User: The target is a DUF4267 domain-containing protein from Actinomycetes, and the sequence shown may be only one domain of it. The starting binder is a 76-residue minibinder.
Target sequence: MITPQQARTALAVVRLTNGTLALLAPTVLLRRLGFDRTAGRAGVYPFRMFGVRTVLLGADLLLLTGDQRRRTGRVAVIIHAADTVSAAAAGINGDLPRRAAIMTTALSACNTALAVRALAE
Starting binder: DDEEDDEDDFQLSFFGGIAEKAAKLYKELKELVEEAKEEVEEDGSEEAKEALEKLQDLEIAVAVFIFLLHFFFFSD

Folding the sequences together gives this model.
């Protein structure tokens, strides 16, 4: 079983990697979601906005201490739980292919679990 | 279309190189973690335990990074 500190580190790395990829290589993430090159270009600008925010949030998990760390940890639970619901809804509504929806729901649920574990720190 | 294919090839080559370097680092890091575990068993000091904890944090960080790169670039 991983420690709360290890869970925080893992979530921070997830955020930093996904955020950097969304910022610098958004088309990679869009194709992983099942969009072809033409349809996916509408998502490039939103993914870059997501990218910068997610990088900063990942940095917070590593750089903040004390009360600010606990606060950002509680917010992380909310963010990743909302991500999980949004991914599941996207699959149910047909906004994502079924495989992509299962994949993103599972990953978001893992991120939520990491955020909850990190709160025990 | 050809410009997008060239961009895809560059991204695959660039992140593939990073993934290879990260995998090498991970192997070296696993060895260091095992050495640190032995030091904690022999010494048991708080300094040895702290060093092990920091190495294990780094091991997890590198493992997660490698997994994500393989997930996004090298799996279907």
């Amino acid at each position: 079983m991983i420690t709360p500190q290890q869970a925080r580190t893992a979530l921070a790395v997830v955020r930093l990697t996904n955020g950097t990829l969304a910022l610098l290589a958004p088309t990679v993430l869009l194709r992983r979601l099942g969009f072809d090159r033409t349809a996916g270009r509408a998502g490039v600008y939103p993914f870059r906005m997501f990218g910068v925010r997610t990088v900063l949030l990942g940095a917070d998990l590593l750089l903040l201490t004390g009360d600010q760390r606990r606060r950002t940890g509680r917010v992380a639970v909310i963010i990743h739980a909302a991500d999980t619901v949004s991914a599941a809804a996207a699959g149910i509504n047909g906004d994502l292919p079924r495989r992509a929806a299962i994949m993103t729901t599972a990953l978001s649920a893992c991120n939520t679990a990491l955020a909850v574990r990190a709160l025990a720190e | 279309d050809d410009e997008e294919d060239d961009e895809d090839d560059f991204q695959l080559s660039f992140f593939g190189g990073i993934a290879e370097k990260a995998a090498k680092l991970y192997k070296e890091l696993k060895e260091l973690v095992e050495e640190a575990k032995e030091e904690v068993e022999e010494d048991g000091s708080e300094e040895a335990k702290e060093a092990l904890e920091k190495l294990q944090d780094l091991e997890i960080a590198v493992a997660v990074f490698i997994f994500l790169l393989h997930f996004f670039f090298f799996s279907d």
What does the binding site look like?

Model: It is mostly helical, with two characters. One stretch is largely nonpolar: the target's Ala10, Val13, Val14, Leu21, Val28, Leu29, Met103 and Leu107, with the polar Gln6, Thr9, Thr17 and Asn18 among them. The other is strongly positive, with Arg31, Arg32, Arg37 and Arg99. The binder answers with two helices. On helix 1, Glu4, Asp5 and Asp8 form salt bridges with the arginines, and Phe15 rests on Leu21. On helix 2, Ile60, Val64, Phe65, Leu68, Phe71, Phe72 and Phe73 line the nonpolar stretch. No experiment stands behind any of this: the structures and the effects on binding are both computed.

User: Take glycine in place of Val64 and glutamate in place of Asp76. What happens?

Model: Val64 sits on helix 2 against the target's Ala10 and Val13, while Asp76, at the chain's end, only grazes Arg32 and Arg99. Predicted affinity decreases sharply, so the starting design remains the current lead. The model no longer places this variant with confidence, so there are no new contacts to read. Glycine has no side chain to fill the space valine occupied, which probably hurts, though the two swaps are not separated.

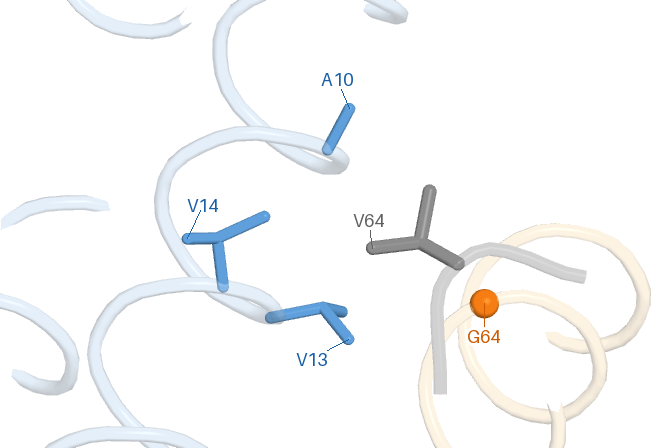
Glycine in place of Val64, with the old side chain gray, the new residue orange and the target's Ala10, Val13 and Val14 blue. In every panel, a dashed line is a polar contact in that particular model; the description keeps to bonds found in a majority of the models.

User: Next, tryptophan in place of Asp8, with glutamine in place of Phe65?

Model: Asp8 makes a salt bridge with the target's Arg31, and Phe65 lies against Thr17. For this pair, predicted affinity decreases, and the current lead stays. The binding mode becomes uncertain here too. A likely reason is that one swap removes a negative charge facing an arginine and the other puts a polar side chain where an aromatic one sat. Which matters more cannot be told.

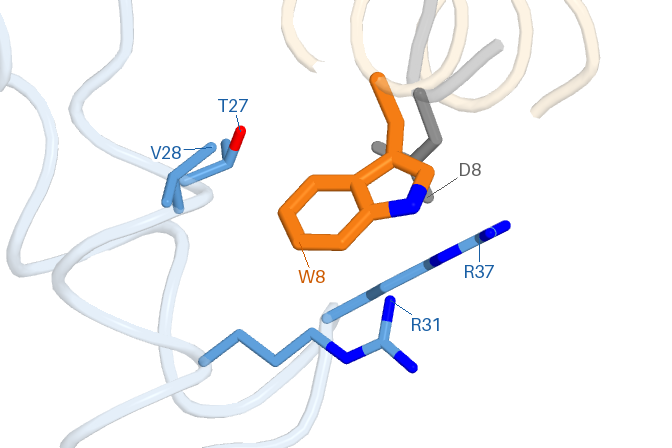
Tryptophan in place of Asp8, near the target's Thr27, Val28, Arg31 and Arg37.

User: What about three swaps together: aspartate in place of Gln11, asparagine in place of Asp57 and threonine in place of Val64?

Model: Gln11 lightly touches the target's Ala25, Thr27, Val28 and Arg31; Asp57 lightly touches Gln5, Gln6 and Thr9; Val64 is the residue against Ala10 and Val13. Predicted affinity increases by a large margin, and this variant, with all three swaps, becomes the current lead. Yet the contacts hardly move. Thr64 keeps Ala10 and Val13, Asn57 keeps its light touches, Asp11 reaches only Val28, and Phe71 loses its packing on Arg32. The contacts don't explain so large a gain, and no single swap can claim it.

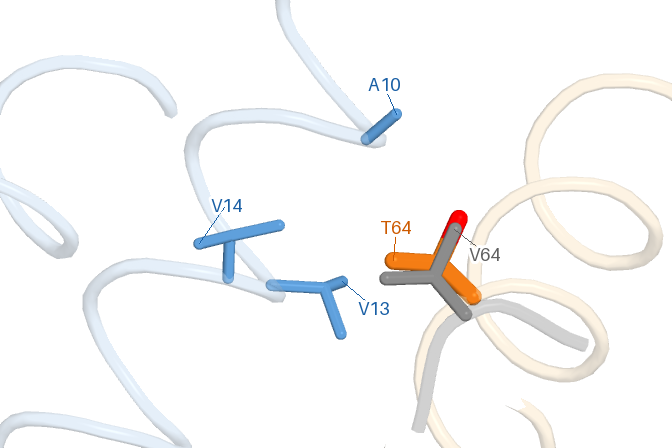
Threonine in place of Val64, beside the target's Ala10, Val13 and Val14.

User: From that lead, try leucine in place of Asp11.

Model: Asp11 makes only a slight contact with the target's Val28. Predicted affinity increases again, so Leu11 is carried forward in the current lead. Leu11 itself touches Val28 no more than aspartate did. The visible gains are nearby: Phe71 regains its packing on Arg32, and Phe72 now reaches Val28. Those may contribute, but the contacts explain the result only in part.

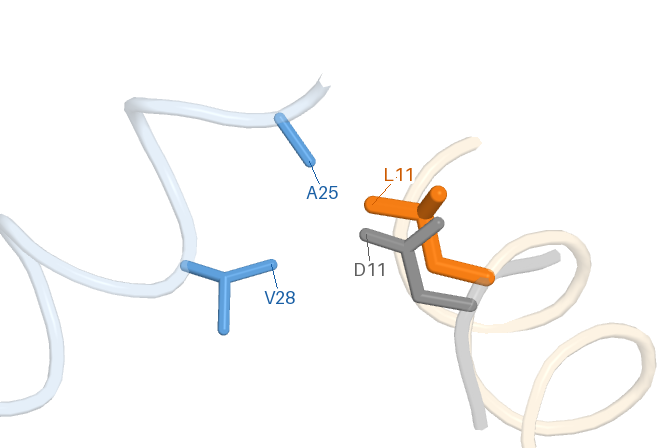
Leucine in place of Asp11, near the target's Ala25 and Val28.

User: Now alanine in place of Glu7 and leucine in place of Phe72.

Model: Glu7 has no steady contact with the target. Phe72 is busy, packing on Asn18, Leu21, Val28, Leu29 and Arg32. Even so, predicted affinity is essentially unchanged, and the current lead stays. Leu72 gives up that packing but makes a backbone hydrogen bond to Arg32. Elsewhere, Leu11 packs on Val28, Leu68 on Leu107, and Asp76 bridges to Arg99, while Asp8 loses Arg37 and Phe71 loses its contacts with Arg32. Gains and losses probably offset each other.

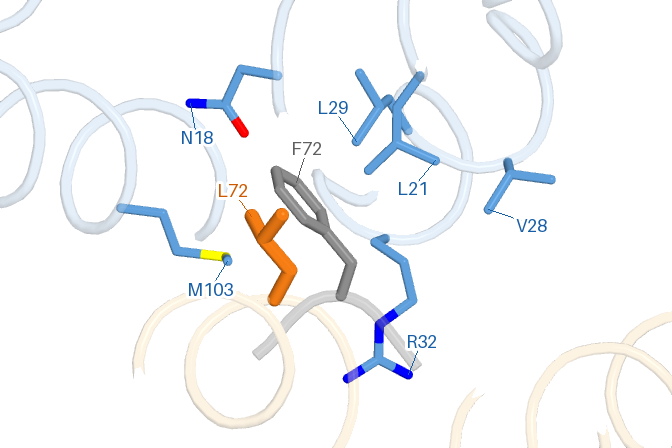
Leucine in place of Phe72, with the target's Asn18, Leu21, Val28, Leu29, Arg32 and Met103.

User: And leucine at two places, replacing Asp5 and Phe71?

Model: Asp5 has a salt bridge with the target's Arg37. Phe71 packs on Arg32, Met103 and Leu107, and its backbone hydrogen-bonds to Arg32. Predicted affinity again holds about level, and neither swap is kept. Leu5 touches nothing steadily and Leu71 keeps only Leu107, while Asp8 loses Arg37 and Phe72 loses Val28. From the contacts alone one would expect a drop, so they don't account for this result.

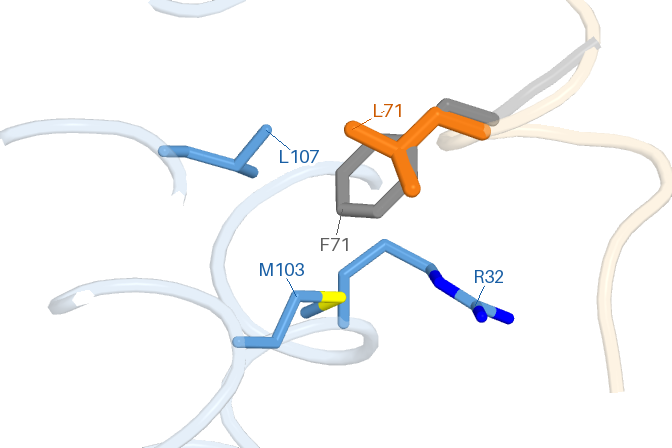
Leucine in place of Phe71, near the target's Arg32, Met103 and Leu107.

User: What does leucine in place of Phe72 do by itself?

Model: That isolates the residue packed on the target's Asn18, Leu21, Val28, Leu29 and Arg32. Predicted affinity barely moves, so the current lead keeps Phe72. Leu72 again swaps its packing for a backbone hydrogen bond to Arg32. Glu7 picks up Arg31, Leu11 packs on Val28 and Leu68 on Leu107, but Glu4, Asp5 and Asp8 all lose their bridges to Arg37. Leucine is smaller but still nonpolar, which may be why the site tolerates it.

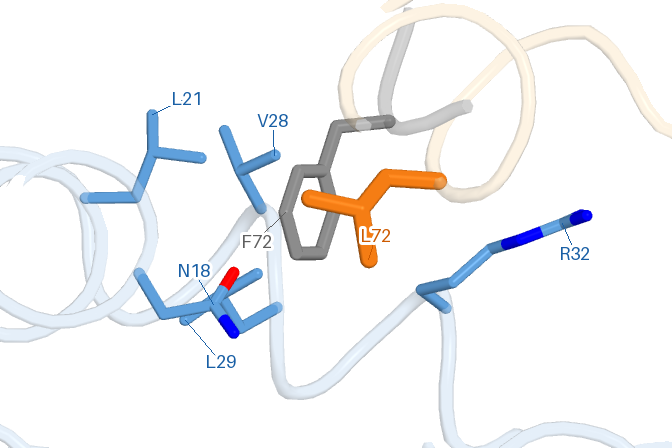
The single swap of leucine in place of Phe72, with the target's Asn18, Leu21, Val28, Leu29 and Arg32.

User: Suppose that same swap comes with asparagine in place of Asp1 and lysine in place of Asp9?

Model: Asp1 and Asp9 have no steady target contact; Phe72 has the broad packing just described. There is no real change in predicted affinity, and the current lead stands. Asn1 and Lys9 remain out of contact. Leu72 packs on Leu29 and keeps a backbone hydrogen bond to Arg32, and Leu68 gains Leu107, while Glu4 and Asp8 lose Arg37 and Phe71 loses its backbone bond to Arg32. Swaps at residues that touch nothing would be expected to matter little.

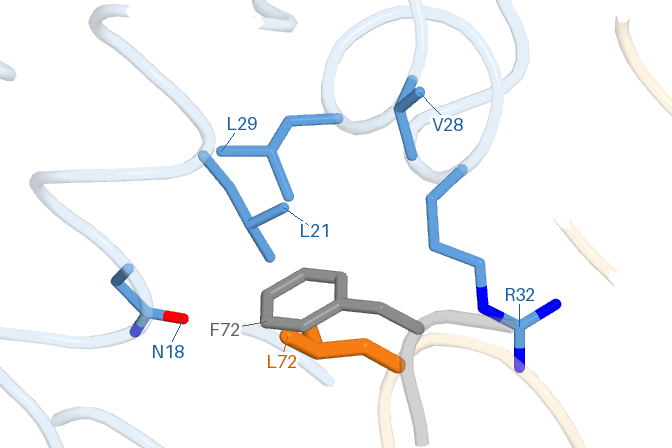
Leucine in place of Phe72 in the variant with Asn1 and Lys9, with the target's Asn18, Leu21, Val28, Leu29 and Arg32.

User: Try leucine in place of Asn57 and methionine in place of Phe65.

Model: In the current lead, Asn57 packs on the target's Thr9 and hydrogen-bonds to it, and Phe65 packs on Thr17. Predicted affinity decreases sharply, and both swaps are dropped. Leu57 shifts onto Gln5 and Gln6, Met65 merely skims Val13 and Thr17, and Phe71 and Phe72 let go of Arg32, with Phe72 also losing Val28. Leucine's side chain cannot hydrogen-bond to Thr9, a plausible part of the loss, but the pair is not separated.

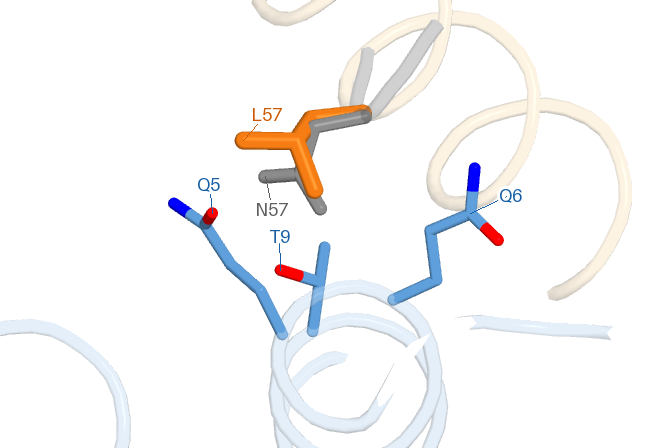
Leucine in place of Asn57, near the target's Gln5, Gln6 and Thr9.

User: Here is a gentler-looking set: aspartate in place of Glu4, histidine in place of Tyr26 and valine in place of Ile60.

Model: Glu4 packs on and bridges to the target's Arg37, Tyr26 touches nothing steadily, and Ile60 packs on Gln6 and Ala10. Predicted affinity stays about where it was, as does the current lead. Asp4 and Val60 keep their predecessors' contacts and His26 still makes none, though Asp5 and Asp8 lose Arg37 and Phe15 loses Leu21. Keeping the charge at 4 and a nonpolar side chain at 60 probably explains the tolerance.

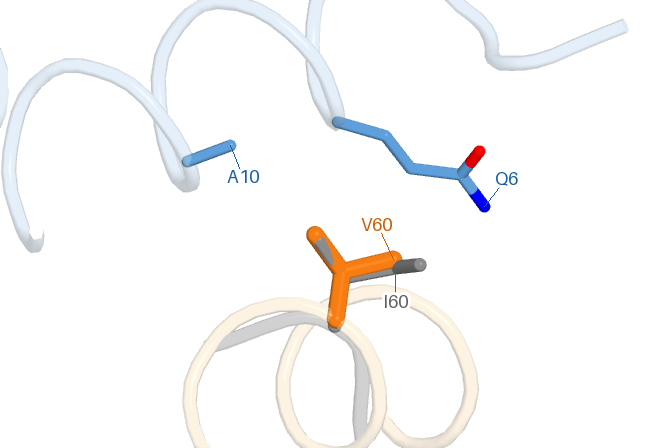
Valine in place of Ile60, beside the target's Gln6 and Ala10.

User: What about aspartate in place of Glu7 and histidine in place of Ala61?

Model: Glu7 has no steady contact in the current lead, and Ala61 sits lightly by the target's Thr9 and Val13. This variant's predicted affinity decreases sharply, so the lead is unchanged. The model loses confidence in how the binder docks. Histidine is much larger than alanine, and crowding at 61 is a reasonable suspicion, since the swap at 7 keeps its charge. The two were not tested apart.

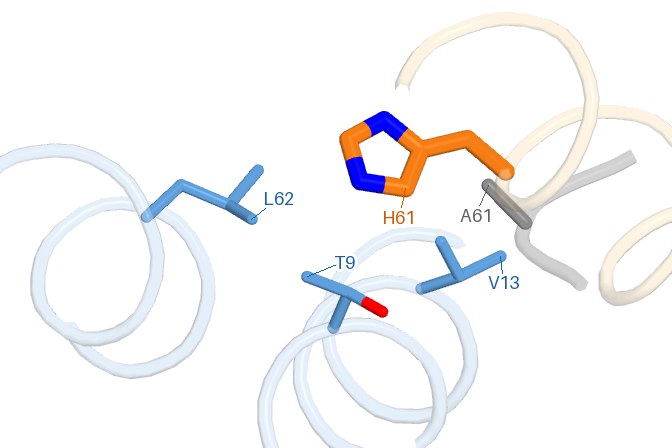
Histidine in place of Ala61, near the target's Thr9, Val13 and Leu62.

User: Now put aspartate back in place of Leu11, together with leucine in place of Phe72.

Model: Leu11 only grazes the target's Val28, and Phe72 has its wide packing around Leu21 and Arg32. Together, the swaps raise the bar: predicted affinity increases, and the current lead now carries Asp11 and Leu72. Asp11 packs on Val28 and bridges to Arg31. Glu7 bridges to both Arg31 and Arg37, while Glu4 and Asp5 lose Arg37, and Leu72 makes its backbone bond to Arg32. Opposite charges at 11 and Arg31 likely help. Since leucine at 72 alone changed little, and leucine was favored at 11 beside Phe72, the two positions seem to depend on each other.

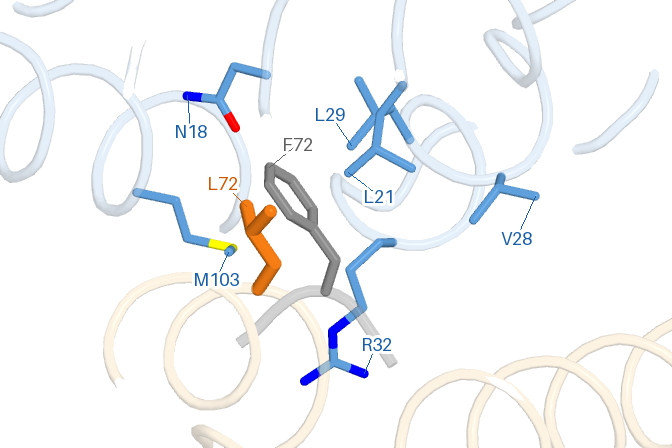
Leucine in place of Phe72 in the variant with Asp11, with the target's Asn18, Leu21, Val28, Leu29, Arg32 and Met103.

User: From there, histidine in place of Ile60, methionine in place of Thr64 and tyrosine in place of Leu68?

Model: All three face the target: Ile60 on Gln6, Thr64 on Ala10 and Val13, Leu68 on Val14, Thr17 and Leu107. Predicted affinity decreases sharply, and the current lead holds. No trustworthy docking emerges. The set changes size and polarity at three neighboring contact points, which is probably too much, but the blame cannot be divided.

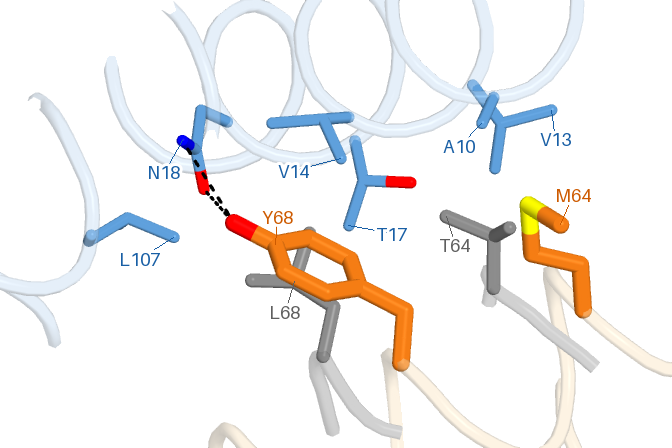
Tyrosine in place of Leu68 and methionine in place of Thr64, near the target's Ala10, Val13, Val14, Thr17, Asn18 and Leu107.

User: And histidine in place of Phe65 with tyrosine in place of Phe74?

Model: Phe65 packs on the target's Thr17, while Phe74 only brushes Arg32. The result is a steep decrease in predicted affinity, with no change of lead. The docked position is again unreliable. Histidine is aromatic but smaller and more polar than phenylalanine, which may suit position 65 poorly; the part played by Tyr74 is unknown.

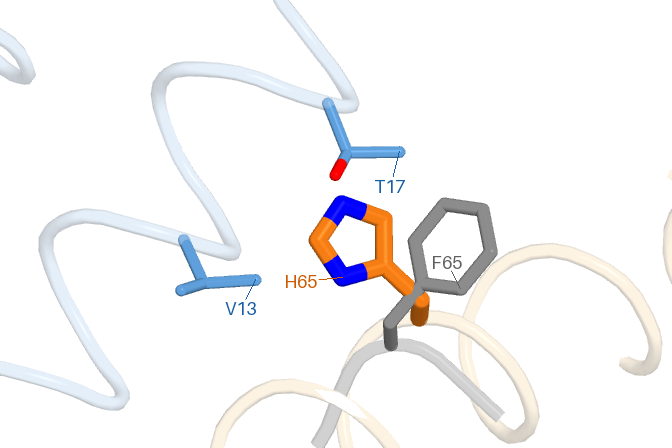
Histidine in place of Phe65, near the target's Val13 and Thr17.

User: Consider glutamate in place of Asp8, isoleucine in place of Asp11 and isoleucine in place of Leu72.

Model: Asp8 lightly touches the target's Arg31, Asp11 packs on Val28 and bridges to Arg31, and Leu72 makes the backbone bond to Arg32. Predicted affinity is about the same, so the current lead is kept. Glu8 brushes Arg32 instead, Ile11 keeps Val28 but loses the bridge, and Ile72 keeps the backbone bond. Other acids still face the arginines, which may cushion the lost charge.

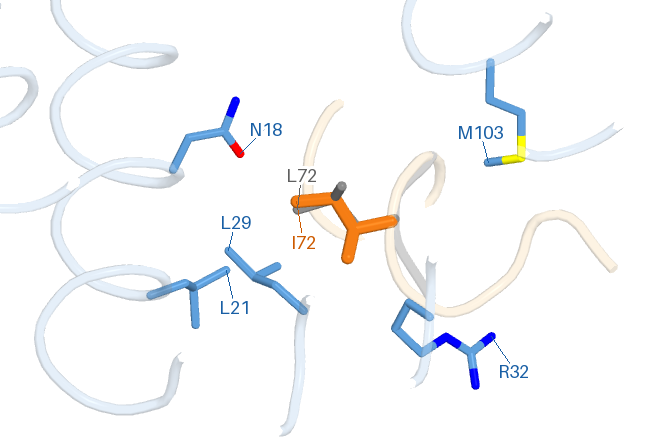
Isoleucine in place of Leu72, with the target's Asn18, Leu21, Leu29, Arg32 and Met103.

User: What if alanine alone replaces Glu7?

Model: Glu7 now packs on the target's Arg31 and bridges to Arg31 and Arg37. Removing it leaves predicted affinity roughly level, and Glu7 stays in the current lead. Ala7 scarcely touches Arg31, but Asp8 forms a salt bridge with it. One acid probably covers for another.

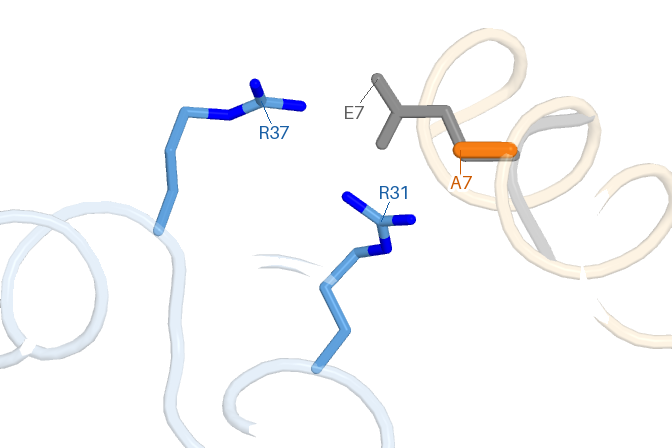
Alanine in place of Glu7, near the target's Arg31 and Arg37.

User: And asparagine in place of Asp1 with isoleucine in place of Ser75?

Model: Asp1 touches nothing steadily; Ser75 makes a backbone hydrogen bond to the target's Arg99. Predicted affinity shows no meaningful shift, and the current lead is unchanged. Ile75 keeps that backbone bond and adds one to Arg32. Because the backbone makes these contacts, the side chain at 75 may matter little.

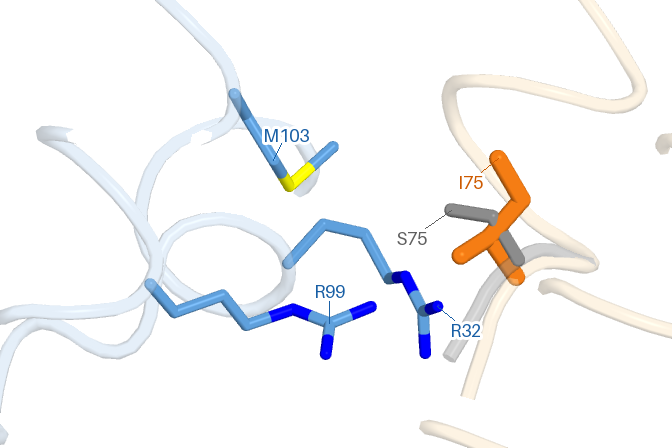
Isoleucine in place of Ser75, near the target's Arg32, Arg99 and Met103.

User: Which design is best overall, then?

Model: The one with Asp11, Asn57, Thr64 and Leu72, whose predicted affinity is far higher than the start's.
Best design: DDEEDDEDDFDLSFFGGIAEKAAKLYKELKELVEEAKEEVEEDGSEEAKEALEKLQNLEIAVATFIFLLHFLFFSD

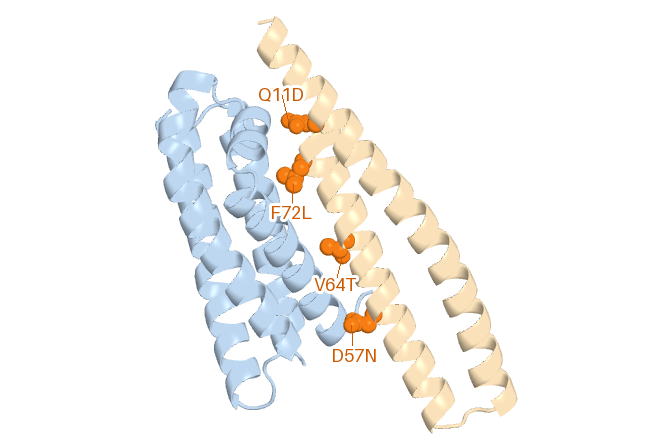
The whole complex, target pale blue and binder pale orange, with the side chains that differ from the start as orange spheres.

User: So what does this target want from a binder?

Model: The predictions favor a nonpolar helix beside an acidic one. On helix 2, position 60 accepts isoleucine or valine against Gln6. Position 64 suits a mid-sized side chain, valine or threonine, against Ala10 and Val13; glycine and methionine both appear in variants that fall sharply. Phenylalanine at 65 looks valuable over Thr17, since glutamine, methionine and histidine all coincide with losses, though never alone. Leucine at 68 meets Val14, Thr17 and Leu107, and small Ala61 is best left small. Asparagine at 57 can hydrogen-bond to Thr9. Position 72 is forgiving among phenylalanine, leucine and isoleucine, and 71 tolerates leucine.

On helix 1, acids should face Arg31 and Arg37, but they share the work: losing one bridge often costs little in the predictions. Position 11 depends on its surroundings, with leucine favored beside Phe72 and aspartate in the best design beside Leu72. What to avoid, with the doubt that combined swaps leave, is polar or badly sized side chains along the nonpolar stretch, and a bulky aromatic in place of the acid at 8.